# Substitutions in a nanobody designed against an anti-sigma factor antagonist

Target, an anti-sigma factor antagonist from Pseudomonadota: MRKAENMQWSSTEQQGCVVASPDGRVDEATAEAFTEHLAASVTMAADSPGKKLIVDFAGLDYMSSRGLRALTLAKRQADAAGVAMALARPNEVMREILAISRYDKLFAVTDSIEAAI

Starting nanobody, numbered sequentially along the chain: ELQLVESGGGLVQAGGSLTVSCAASGFTSPNFIQGWSRQAPGKERELVAGILEDDFNTYADTVKGRFTISRDNAKNTLYLQMNSLKPEDTAMYYCARFGPGPYSPSLGGLYWGQGTQVTVSG

Structure prediction before any mutation:
Amino acid sequence: MRKAENMQWSSTEQQGCVVASPDGRVDEATAEAFTEHLAASVTMAADSPGKKLIVDFAGLDYMSSRGLRALTLAKRQADAAGVAMALARPNEVMREILAISRYDKLFAVTDSIEAAI
Amino acid sequence: ELQLVESGGGLVQAGGSLTVSCAASGFTSPNFIQGWSRQAPGKERELVAGILEDDFNTYADTVKGRFTISRDNAKNTLYLQMNSLKPEDTAMYYCARFGPGPYSPSLGGLYWGQGTQVTVSG
Repeated sequence: MRKAENMQWSSTEQQGCVVASPDGRVDEATAEAFTEHLAASVTMAADSPGKKLIVDFAGLDYMSSRGLRALTLAKRQADAAGVAMALARPNEVMREILAISRYDKLFAVTDSIEAAI
Repeated sequence: ELQLVESGGGLVQAGGSLTVSCAASGFTSPNFIQGWSRQAPGKERELVAGILEDDFNTYADTVKGRFTISRDNAKNTLYLQMNSLKPEDTAMYYCARFGPGPYSPSLGGLYWGQGTQVTVSG
């Protein structure tokens, strides 16, 4: 079994915003990598013209409580660095996880990457 | 076969209390995110309460202070204690379980029960 490498991470820049695109699921095997990638992405966004990190959820199938904690930590880091943070394109499962955890109250959640810019 | 079966619904007067239960079978990992949703006739389903893997509980603003979510992992059963019930709490209550199934880890998903009706008269 691939441990921390079972979640793929890519990023691009779109209109001055950093767009991070995790693929897979956030669970015990991937939560540490997810946390580290988020922290790095906030740092990258802090150096970008738009000062915004958009996390594209289109490739995420599930997120555990550790993944939710990682988003909270990234939000605190982003706030301290003047970086706006949005979650784009969650599927139905992810929308329900964000809602049941009340994390949809903490982040801007959008149906498209364009709407999060 | 994965099954979530709710029970304990019924007719209760405003101000009363009721506990609904959700028995899970076929799941081998009890610690996924779980929760309760409800749907009244002609309305969209709304999330009512959640319990995270670390037993951190969340509640919709409309039920906070009145409802309590809990679970018994040994019995693979999720509970919702509902106090100070109001007519607007009338709905079909569904339990939910998030994450891959025990037999098909590649299938991400949201699993629902068949629901139990709660009717609050007053």

All structures and effects on binding described here are computed predictions, not measurements.

## 1. G50Q/T58V

With G50Q/T58V, the nanobody is expected to be a far weaker binder than the starting design, and the model cannot place it reliably. In CDR2, T58 originally hydrogen-bonds to the backbone of target I100, which G50 grazes. Valine lacks the hydroxyl and glutamine adds bulk, so either could be responsible.

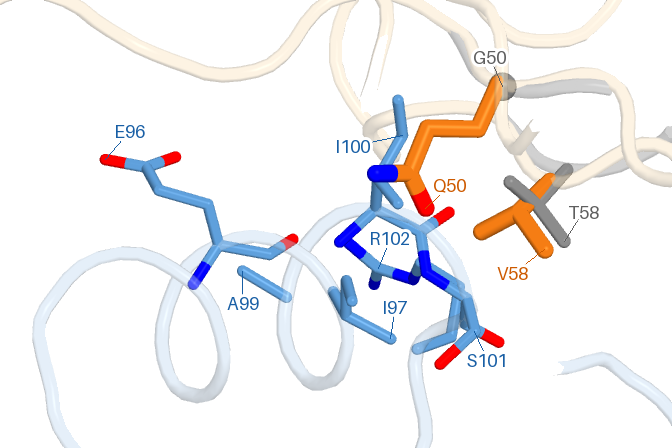
T58V and G50Q laid onto the earlier pose, with old side chains gray, new ones orange, and target residues including I100 and R102 blue. Here and below, any dashes link polar atoms that lie close in one sampled model; the discussion ignores those that don't recur across predictions.

## 2. I33E

I33E comes out far behind the starting design in the prediction, with no dependable binding mode. The CDR1 isoleucine rests against target S64, near the hydrophobic I97 and I100. Burying a carboxylate in these surroundings is probably costly.

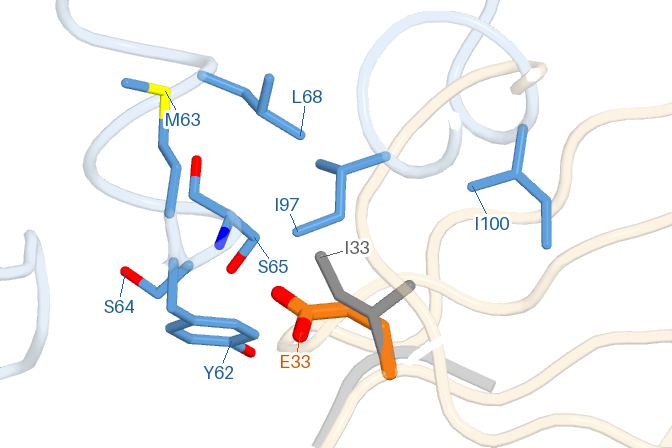
I33E laid onto the earlier pose, with target Y62, S64, I97 and I100.

## 3. G35A/D54L/P100T/G109A

By the model, G35A/D54L/P100T/G109A is far less likely to bind than the starting design. Binder P100 originally lies against target R25, while G35, D54 and G109 only brush target I100, S65 and V93, respectively. The new complex is too uncertain to single out a cause.

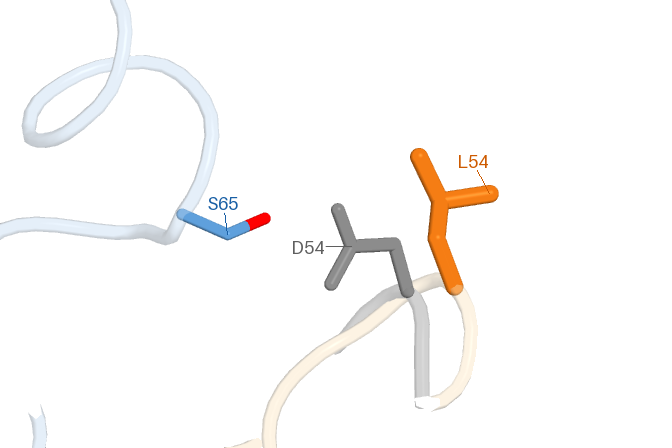
D54L laid onto the earlier pose, beside target S65.

## 4. F32L/L52Y/E53D/F98Y

F32L/L52Y/E53D/F98Y falls far behind the starting design in the prediction and yields no trustworthy complex. It alters contacts in every CDR: F32 and F98 with target Y62, L52 with target L68, and the hydrogen bonds from E53 to target Y62 and S65. Shorter reach or added hydroxyls may contribute.

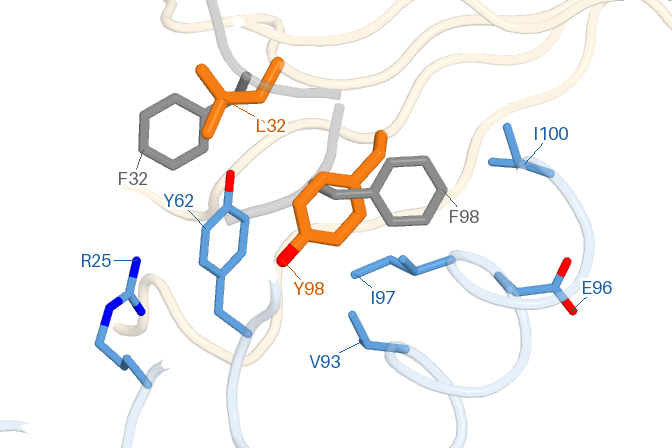
F98Y and F32L, with target R25, Y62, E96, I97 and I100.

## 5. F32V/G50F/E53L/F98L

F32V/G50F/E53L/F98L is expected to give a much weaker binder than the starting design. Its placement is unresolved. Leucine cannot reproduce the side-chain hydrogen bonds of binder E53, and phenylalanine at position 50 may crowd target I100, but neither effect is isolated.

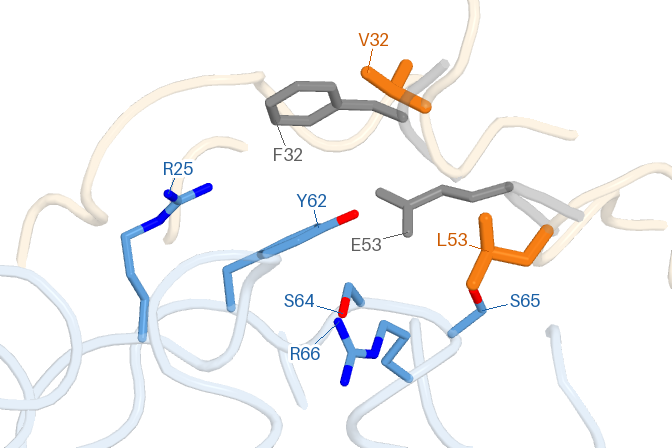
E53L and F32V laid onto the earlier pose, with target Y62, S64 and S65.

## 6. I33L/F98N

I33L/F98N is less likely to bind, by the model, so the starting sequence remains the best design so far. Binder F98 originally sits against target Y62, E96, I97 and I100. A small polar amide may suit this largely hydrophobic patch poorly, although the new geometry is uncertain and I33L could also matter.

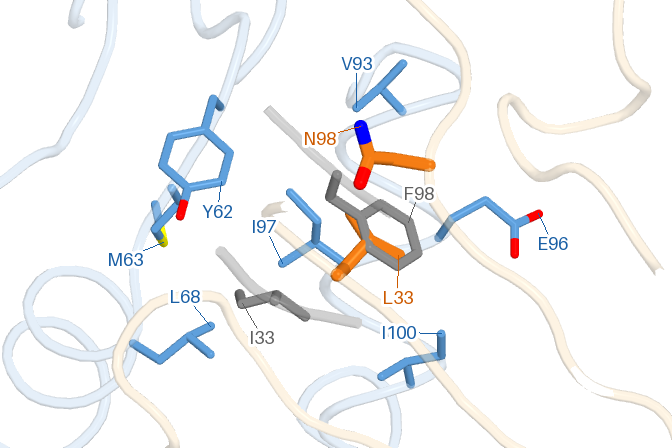
I33L and F98N, with target Y62, E96, I97 and I100.

## 7. L52F/L110I

L52F/L110I comes out ahead of the starting design in the prediction and is carried forward. In CDR2, where leucine met target L68, phenylalanine also reaches S65, I100 and S101. In CDR3, I110 keeps the contact with target E96 and adds V93. Broader packing from one or both plausibly outweighs a lost hydrogen bond between binder E53 and target Y62.

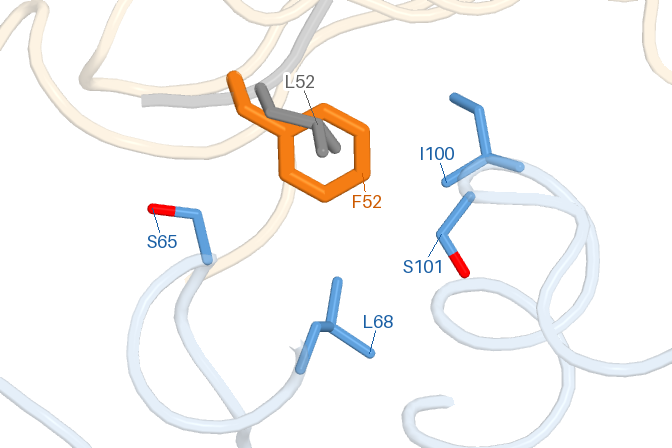
L52F, with target S65, L68, I100 and S101.

## 8. S106R

Adding S106R leaves predicted binding about the same, and it is not retained. The CDR3 serine has no persistent target contact, whereas arginine forms a salt bridge with target D61, and binder P100 gains contact with target R25. The cost of desolvating the charges may offset their attraction.

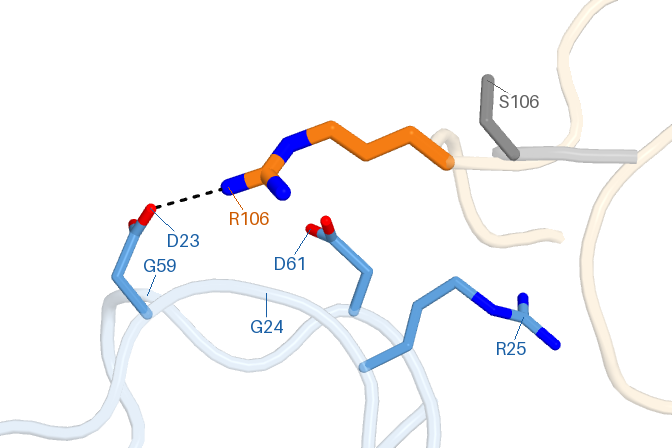
S106R, with target D23, R25 and D61.

## 9. E53D/T58L

The E53D/T58L design is expected to be a weaker binder than the best design so far. The shorter aspartate loses the hydrogen bonds to target S65 and only skims S64. Leucine contacts target I100 and S101 but gives up threonine's hydrogen bond to the I100 backbone. Binder F52 and F98 also lose contact with target I100 and I97, respectively, suggesting a wider loosening.

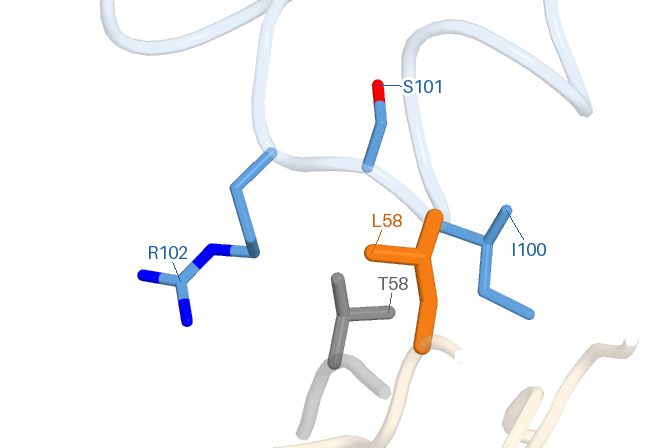
T58L, with target I100, S101 and R102.

## 10. P102R

P102R comes out level with the best design so far in the prediction and is set aside. Neither proline nor arginine at this CDR3 position engages the target consistently, which fits the unchanged outcome.

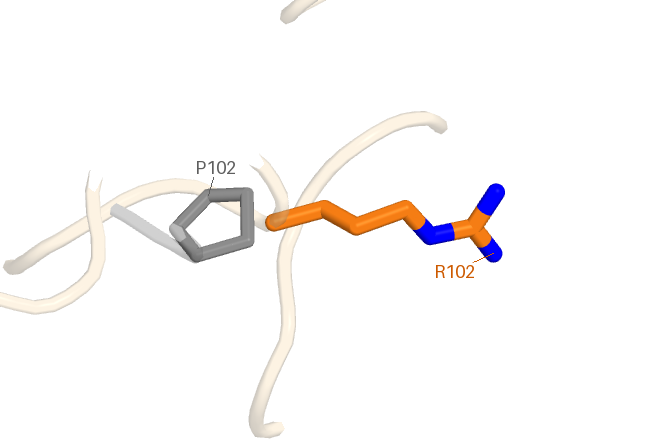
P102R, with no target residue close enough to draw.

## 11. L107Q

With L107Q, the nanobody is about as likely to bind, by the model, and the substitution is not kept. Neither side chain makes a lasting target contact from this CDR3 position. Binder E53 loses its packing against target S65 at no evident cost.

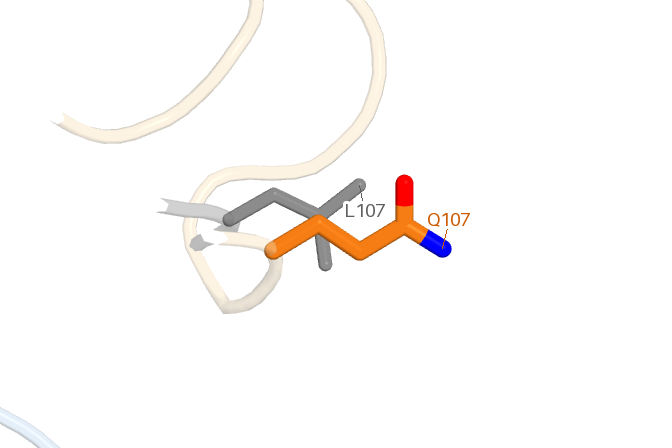
L107Q, with no target residue within drawing range.

## 12. D54W

D54W comes out behind the best design so far in the prediction. In that design, the CDR2 aspartate hydrogen-bonds to target S65. Tryptophan merely leans against the serine, and neighboring binder E53 loses its bond to the S65 backbone. Bulk appears to be a poor exchange for polar contacts here.

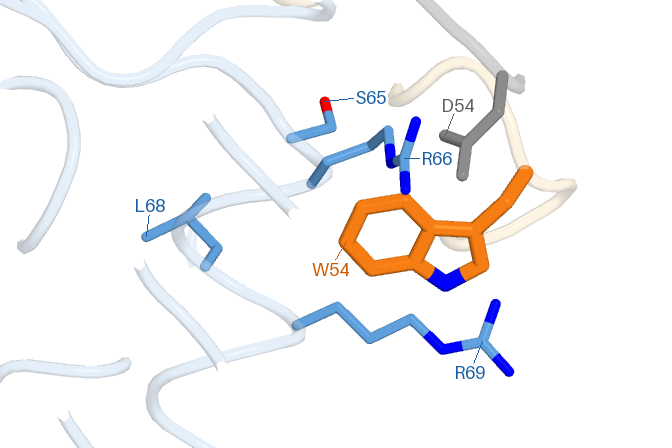
D54W, with target S65, R66, L68 and R69.

## 13. E53T

E53T is expected to make a weaker binder than the best design so far. Glutamate lies along target S64 and S65 and hydrogen-bonds to both the side chain and backbone of S65. Threonine only grazes target Y62. Together with design 9, this suggests that the position needs glutamate's reach as well as its polarity.

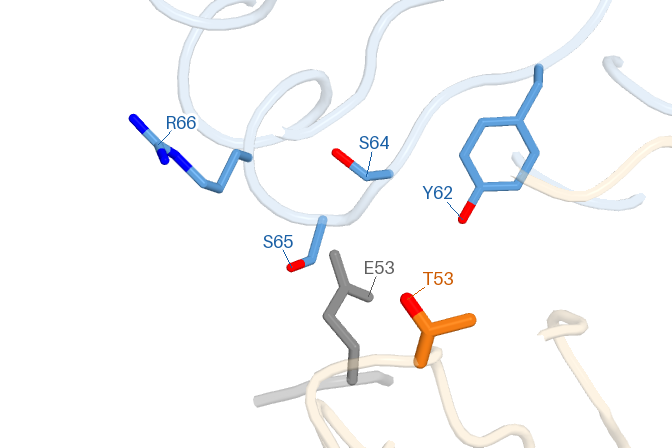
E53T, with target Y62, S64, S65 and R66.

## 14. Y59D/P105W

Y59D/P105W leaves the prediction essentially unchanged and is not carried forward. Binder Y59 scarcely reaches target R102, whereas D59 makes a salt bridge and a backbone hydrogen bond with it. Position 105 has no stable contact either way. Binder I33 gains a backbone hydrogen bond to target Y62, but T58 and F98 lose packing against target S101 and I100, respectively, so gains and losses may cancel.

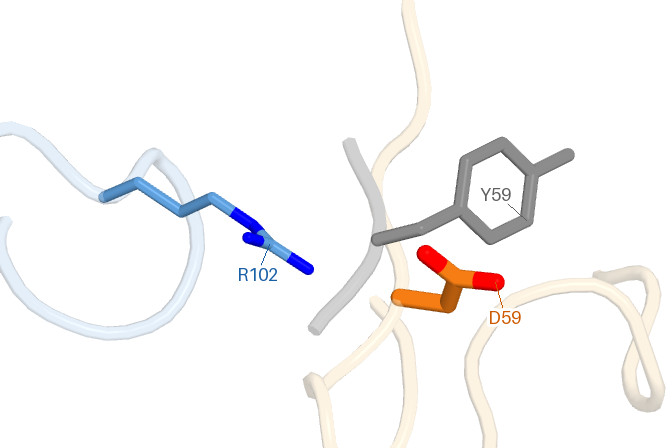
Y59D, beside target R102.

## 15. G50W/F52Y/D54Y/G108N

G50W/F52Y/D54Y/G108N is far less likely to bind than the best design so far, by the model, which finds no convincing arrangement. It adds a hydroxyl to the ring facing target L68 and I100 and removes the aspartate bonded to target S65. As in designs 1 and 5, enlarging binder G50 may crowd target I100, though other substitutions accompany it each time.

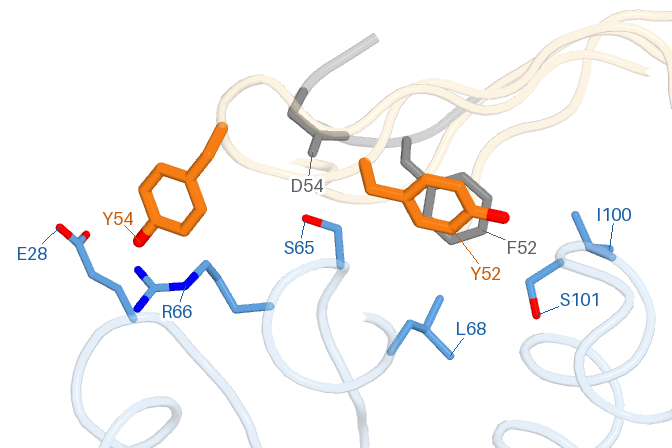
F52Y and D54Y, with target S65, L68, I100 and S101.

## 16. I33L/G35S/E53D/G109R

The prediction puts I33L/G35S/E53D/G109R far behind the best design so far, without a reliable structure. Beforehand, binder I33 contacts target Y62 and I97, E53 bonds to target S65, and the glycines lie close to target I100 and V93. Lost hydrogen bonds and crowding are both possible explanations.

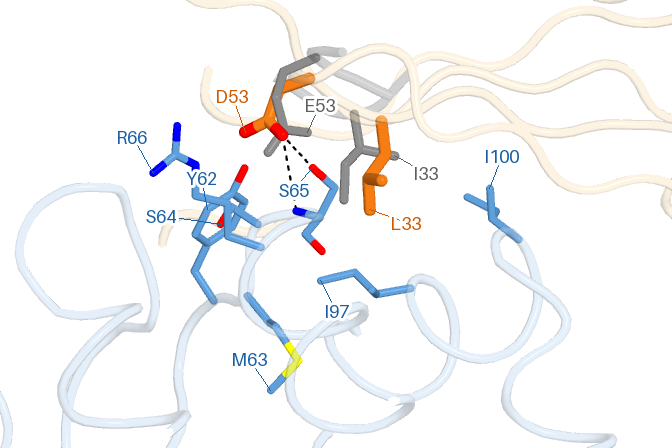
E53D and I33L, with target Y62, S64, S65 and I97.

## 17. Q34M/P102R/S106R/G108S

Q34M/P102R/S106R/G108S is expected to be a stronger binder and becomes the best design so far. Binder S108 settles against target D61, which glycine only brushed. Binder R106 lightly touches target R25 and D61, position 34 remains marginal to target I100, and binder R102 makes no lasting contact. Elsewhere, binder I33 gains a backbone hydrogen bond to target Y62, while T58 loses contact with target R102. Each arginine was neutral alone, which points toward G108S, Q34M or a combined effect.

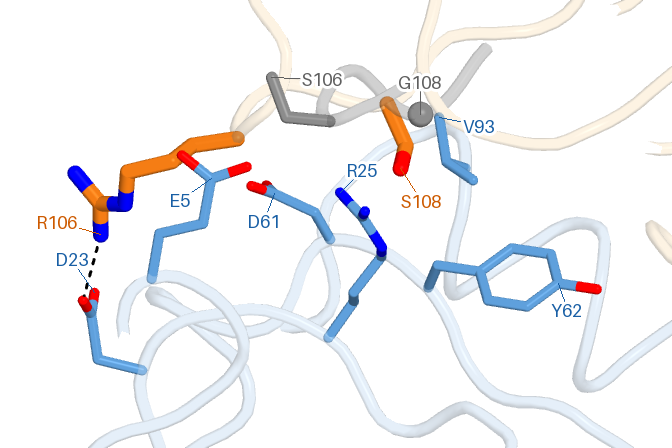
G108S and S106R, with target R25, D61, Y62 and V93.

## 18. F98L

F98L comes out ahead of design 17 in the prediction and is kept. The CDR3 leucine gives up the ring's contact with target Y62 but retains E96, I97 and I100. Binder S108 gains side-chain and backbone hydrogen bonds to target D61 and packs against V93, suggesting that the smaller residue lets the loop seat more closely. The same substitution appeared in design 5, so a combination can conceal a change that helps in another background.

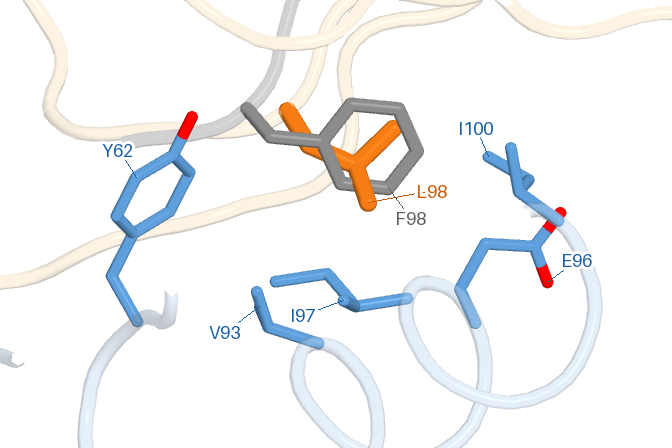
F98L, with target Y62, V93, E96, I97 and I100.

## What the predictions favor

The best design overall carries Q34M/L52F/F98L/P102R/S106R/G108S/L110I. It has a confidently modelled interface and is predicted to be far more likely to bind than the starting design.

Final sequence: ELQLVESGGGLVQAGGSLTVSCAASGFTSPNFIMGWSRQAPGKERELVAGIFEDDFNTYADTVKGRFTISRDNAKNTLYLQMNSLKPEDTAMYYCARLGPGRYSPRLSGIYWGQGTQVTVSG

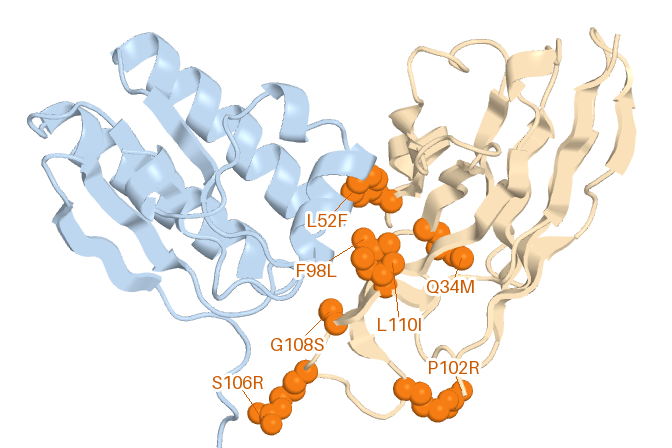
The final complex, with the target pale blue, the binder pale orange, and side chains that differ from the start as orange spheres.

The predictions favor hydrophobic side chains over the target's helical surface around L68, V93, I97 and I100. Binder I33, L47, F52, L98 and I110 supply this cover. Leucine is preferred to phenylalanine at position 98 in the final background, while F52 and I110 are supported only as a pair.

Around this patch, they favor polar groups with suitable reach: binder E53 and D54 for target S65, T58 for the backbone of target I100, and S108 for target D61. Framework R45 and D61 form modelled salt bridges with target E96 and R102, respectively, though neither is varied. Designs adding salt bridges at binder positions 59 or 106 show no clear gain.

The predictions argue against glutamate at binder position 33, shortening E53, and replacing D54 with a bulky aromatic. Enlarging G35, G50 or G109 and removing the T58 hydroxyl also look unfavorable, but that evidence comes only from combined substitutions.